The target is an Mth938-like domain-containing protein from Paracoccaceae.

Target sequence: MSLLTEANFGASLPIDGYGPGFFRVAGEVHYGNLWLMADQKGDWGGLDDFAALEALSGQIDLLFVGTGPQLAHLPKPLVDALEARGIMCEPMATPTAARSYNVLLSEGRRVGCALLAMPEKV

Starting nanobody sequence: QVQLQESGGGLVQAGGSLRLSCAASGRTFGIVLMGWYRQAPGKEREFVATILRSGFALYADSVKGRFTISRDNAKNTVYLQMNSLKPEDTAVYYCAALDPSLVPGDNGRITYDYWGQGTQVTVSS

Computed backbone of the complex, before any changes:
């Protein structure tokens, strides 16, 4: 259960912050890779994990995919699986994806994100 | 610093068309989203359309099918083609841009980094 108040997004789940290996989502800390859509969130297995993201079919038009500290290419099987379900994928560095998701979410757009967590300290 | 300058507003009869432009100048290379918002007198600002660097566009339901957002990357300019205008489209239209490179880890920031000064669109019945 979240101990922090939700942002002014109502039931939607914004990203309040992030750091090495974690995200703060609507006041709650989430460790590891993350997927978010509107009022739902979950663990994400990373770029090879299609299953959680396929469930977003019919609920979003655009998925921001955070690829870590720098932009990277998305695996073609991931892109193909999501596009077959009507979801456009936008790869971005994770911080960029988080901000882009929040902005469009705040405007009531049908967006989600799937984020690789930022690397832990060396 | 980025500056956004809107142009192309004006008075038009219902059913008419206008094309708005938003020219970005300055350090524009980090911009990943640009969009249009509008505010009618006595109402809150509302989303109209956004376009990603990739060219993918999103629209508010109230304008879908009537408005088209596009971009010219060589000119750092975003356009809003507004067709089949209705009196309820009357508003000040603002251009906005997001540059997330400015504040990495700026947790929960939910607004665009740059805004234009607005251009008036008036649709008479």

All structures and changes in binding described here are computed, and none is confirmed by measurement.

Step 1. What does S54E+P104Y do to the starting binder?

Prediction: The modelled interaction gets weaker. In CDR2, S54 hydrogen-bonds to target E90, while P104 in CDR3 has no stable partner. The variant cannot be placed reliably on the target. A glutamate beside E90 may be repelled, but neither substitution is tested alone.

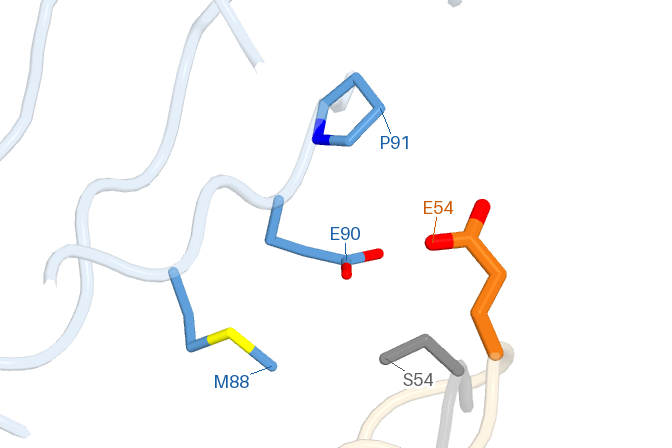
S54E near target M88, E90 and P91, with the old side chain gray, the new one orange and target residues blue. Each close-up shows one of several predicted models, with close polar atoms joined by dashes; the text follows the consensus of the predictions, so the two can differ.

Step 2. How does L98F in CDR3 fare?

Prediction: It is expected to reduce affinity. Binder L98 rests against R99, S100 and V103 on a target helix. Phenylalanine is also hydrophobic, but its ring may fit poorly here, and the variant's binding mode is uncertain.

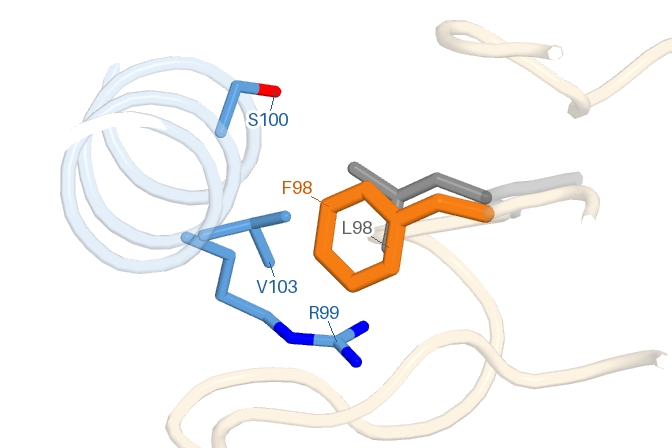
L98F beside target R99, S100 and V103.

Step 3. What follows from L98E?

Prediction: The substitution is predicted to be damaging. Glutamate could in principle pair with target R99, but no dependable structure emerges to support that. Putting a charge where leucine covers target V103 is probably costly.

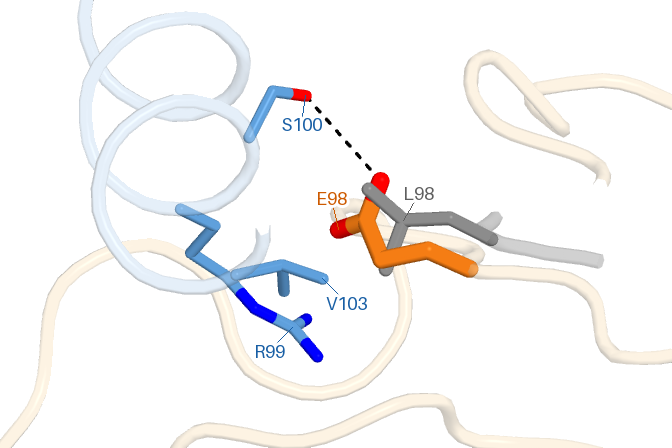
L98E with target R99, S100 and V103.

Step 4. What is the effect of L98W?

Prediction: The variant is inferior by the score, so the starting design remains the baseline. Its contacts are uncertain, though tryptophan may be too bulky for leucine's place against the target helix.

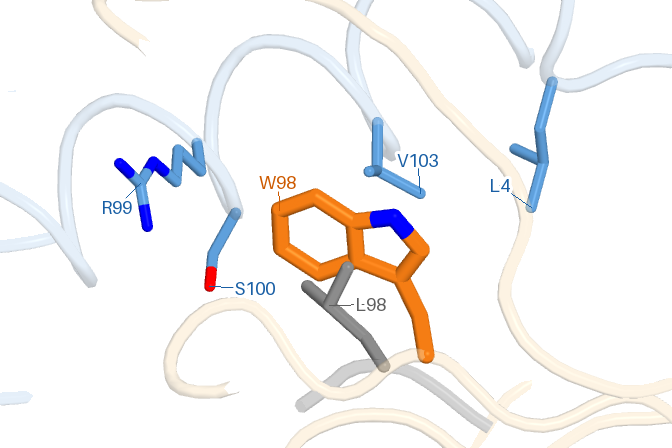
L98W among target L4, R99, S100 and V103.

Step 5. How does G105P in CDR3 compare with the baseline?

Prediction: It is expected to enhance affinity and is carried forward. Glycine's backbone hydrogen bond to target Y18 gives way to proline resting against that tyrosine. Binder D99 gains a backbone hydrogen bond to target R99, and binder R109 no longer brings its positive charge close to that arginine. Proline plausibly suits the aromatic surface while stiffening the loop.

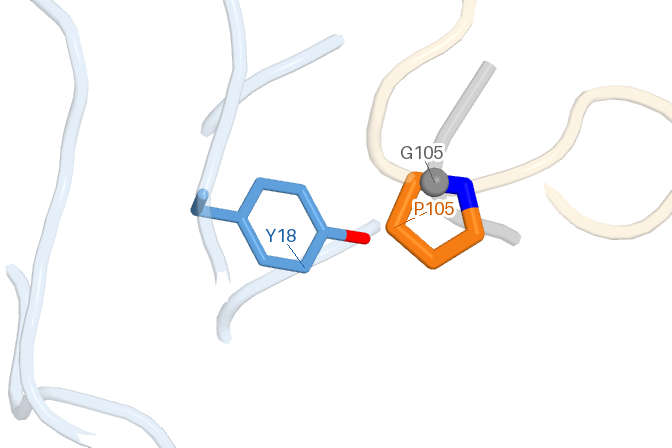
G105P next to target Y18.

Step 6. What happens with P105T?

Prediction: The modelled interaction weakens, and proline stays. With threonine, the binder has no trustworthy placement. Losing the ring that lies against target Y18 and restrains the backbone is a likely cause.

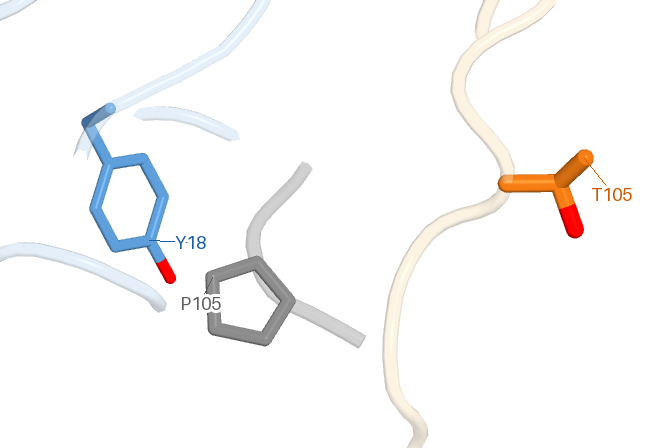
P105T near target Y18, with the variant superimposed on the earlier design's pose.

Step 7. What does L33N do in CDR1?

Prediction: It is predicted to be severely damaging. Binder L33 sits against target S100 and L104, whereas the variant's position is unresolved. Asparagine is similar in size but polar, which suggests that this patch needs a hydrophobic partner.

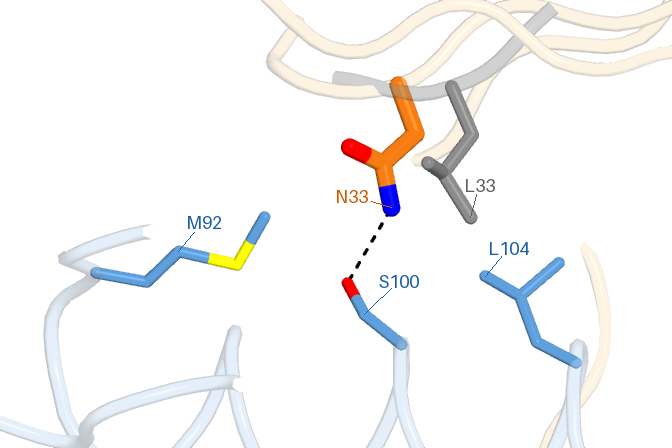
L33N with target M92, S100 and L104.

Step 8. How does G108H in CDR3 fare?

Prediction: The modelled interaction gets stronger, making this the baseline. Glycine only grazes target D16 and histidine has no persistent contact, so local contacts do not explain the gain. Elsewhere, binder V32 moves from target T96 to M92, and binder P105 and I110 reach target A98 and S106, respectively. Binder L33 loses target S100, and binder L98 loses target R99. The effect may come through loop shape.

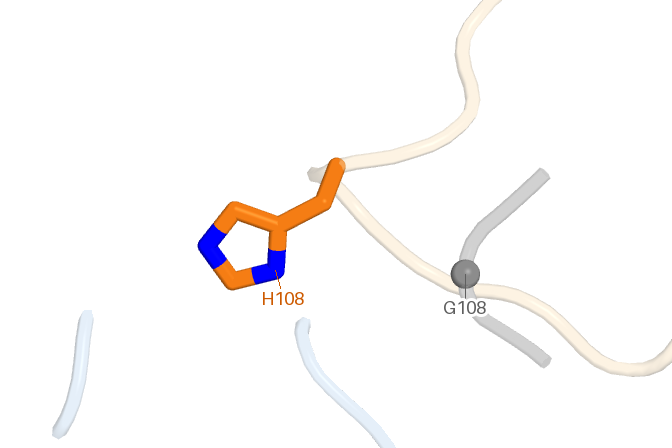
G108H, with the old binder overlaid on the new pose and no target residue near enough to draw.

Step 9. What comes of P100T in CDR3?

Prediction: It is expected to reduce affinity. Proline contacts target T96 and R99, while threonine keeps only T96. The binder shifts and makes some new contacts, but its Y37 loses a hydrogen bond to target E107 and its P105 leaves target Y18. That rearrangement may account for the cost.

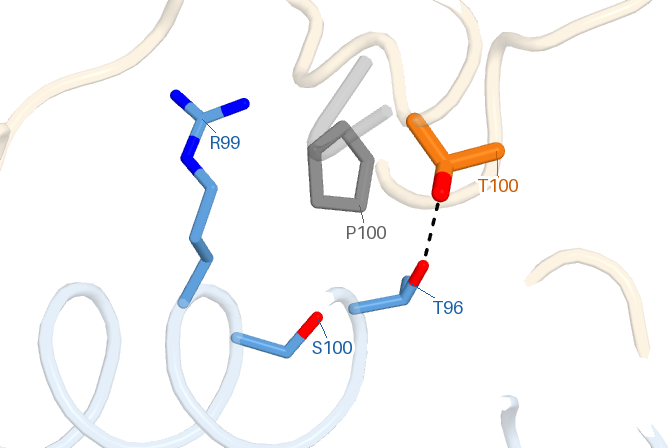
P100T beside target T96, R99 and S100.

Step 10. What is the effect of L98I?

Prediction: The modelled interaction gets much weaker. In the baseline, leucine lies against target V103; the isoleucine variant cannot be positioned with confidence. These side chains share size and hydrophobicity but branch differently, so leucine's particular shape seems to matter.

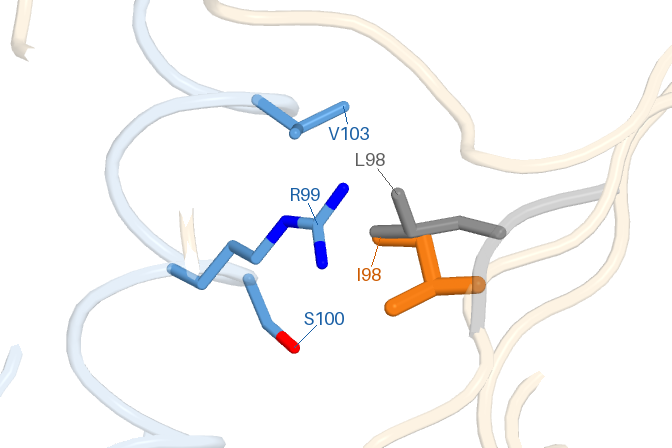
L98I near target R99, S100 and V103.

Step 11. How does Y112R in CDR3 compare with the baseline?

Prediction: It is predicted to be highly advantageous and is kept. Tyrosine leans on target V103, whereas arginine forms a salt bridge with target E107 on the same helix. Pairing with this acid probably drives the gain, although other contacts also change: binder L98 regains target S100, and binder L52 loses target F64.

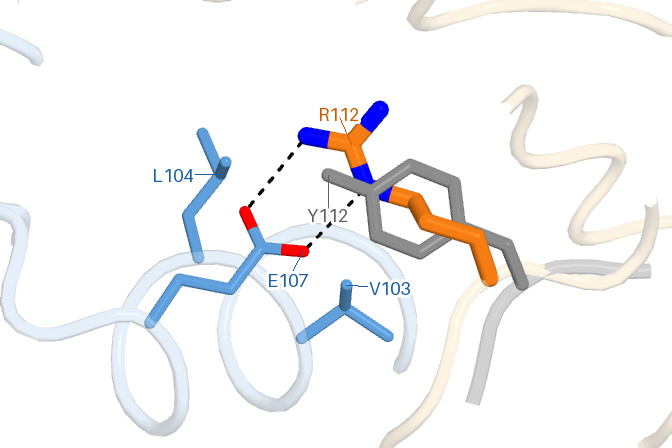
Y112R with target V103, L104 and E107.

Step 12. What follows from H108L?

Prediction: Expected affinity is about the same, so histidine stays. In this baseline, histidine just brushes target T5. Leucine nestles against target I15, D16, G17 and Y18, with backbone hydrogen bonds to target D16 and N102. The pose also shifts, and binder I110 loses its packing against target S106. Such losses may offset the richer local contacts.

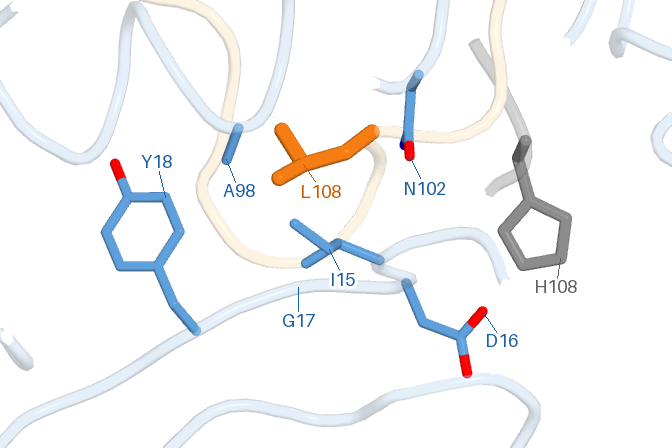
H108L among target I15, D16, G17 and Y18, with the old binder overlaid on the new pose.

Step 13. What does I110P do in CDR3?

Prediction: It is predicted to be tolerated, without a gain, and is not adopted. Proline preserves isoleucine's contacts with target F9 and S106, including the backbone hydrogen bond to S106, and adds target N102. Either nonpolar side chain appears adequate.

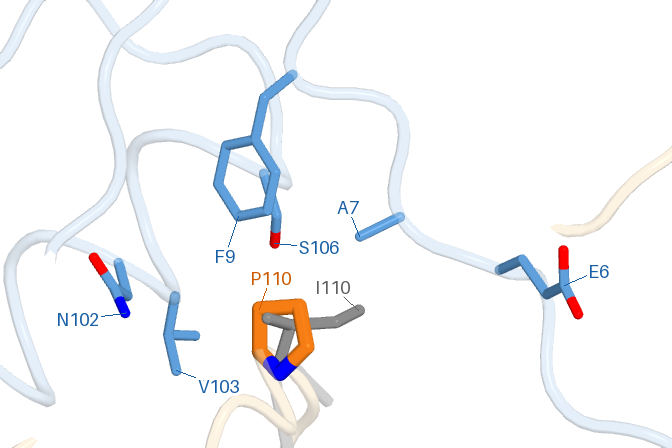
I110P beside target F9, N102 and S106.

Step 14. How does D106L in CDR3 fare?

Prediction: The modelled interaction is essentially unchanged, and the baseline stands. Aspartate skims target D16, and leucine is similarly marginal against target Y18. This position seems too peripheral for its charge to matter much.

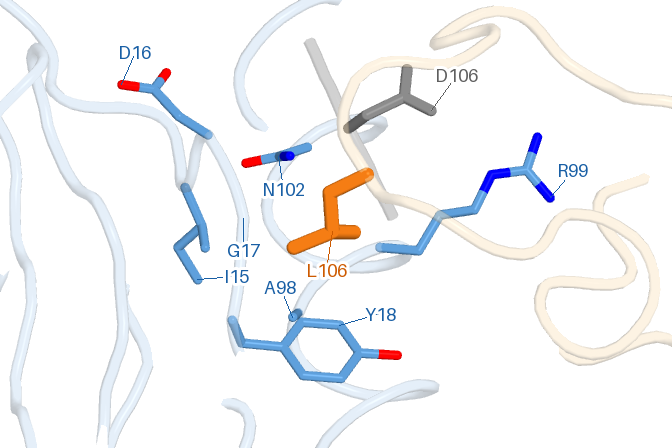
D106L near target I15, D16, G17 and Y18.

Step 15. What happens with P100E+P104S?

Prediction: The pair is superior by the score and joins the baseline. Binder E100 gives up proline's contact with target R99 but stays against target T96 and hydrogen-bonds to it. Binder S104 makes a backbone hydrogen bond to target Y18, where proline has no lasting contact. Binder V32 and L52 also recover target T96 and F64, respectively. The added polar bonds may help, but neither substitution can be credited alone.

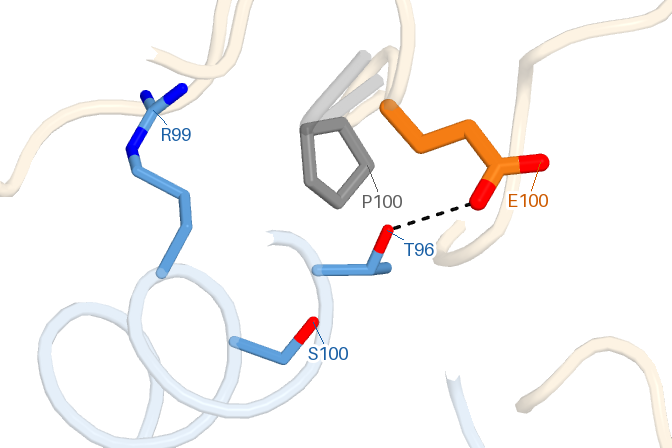
P100E with target T96, R99 and S100.

Step 16. What is the effect of R109Q in the binder's CDR3?

Prediction: Expected affinity hardly moves, and arginine is retained. Glutamine keeps the backbone hydrogen bond to target R99 and removes the like charge beside it. Any relief may be small, or balanced by lost contacts between binder H108 and I110 and the target's N-terminus.

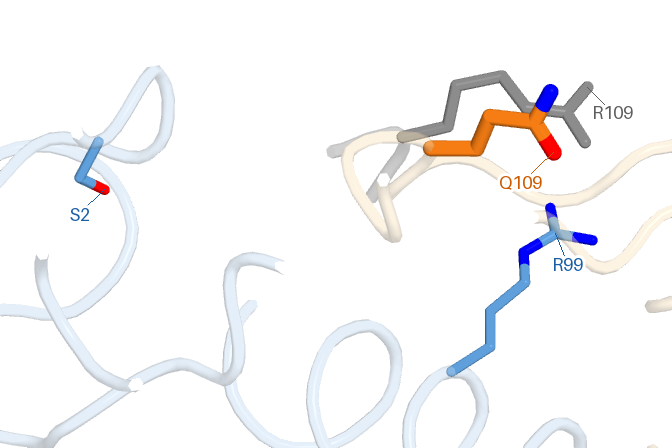
R109Q beside target S2 and R99.

The best design overall carries P100E+P104S+G105P+G108H+Y112R. It is far superior to the start by the score, and its interface is predicted with confidence.

Final sequence: QVQLQESGGGLVQAGGSLRLSCAASGRTFGIVLMGWYRQAPGKEREFVATILRSGFALYADSVKGRFTISRDNAKNTVYLQMNSLKPEDTAVYYCAALDESLVSPDNHRITRDYWGQGTQVTVSS

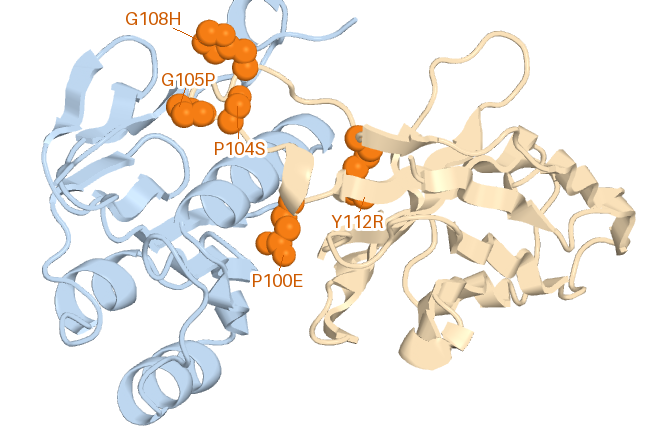
The final complex, with the target pale blue, the binder pale orange and side chains that differ from the start as orange spheres.

The predictions favor a binder that meets the target's helical stretch from T96 to E107 with well-fitted hydrophobic residues and complementary charges. That means leucine at binder positions 33 and 98, binder R112 opposite target E107, and binder D113 opposite target R99. On the target's strands, nonpolar binder L52 and F56 cover the patch around target L62, while the small, polar binder S54 bonds to target E90.

Within CDR3, they favor proline at 105 against target Y18, histidine or leucine at 108, and E100 together with S104. Binder positions 106, 109 and 110 accept the alternatives tried. The predictions argue against asparagine at binder position 33, aromatic, acidic or beta-branched residues at 98, threonine at 100 or 105, and the combination S54E+P104Y.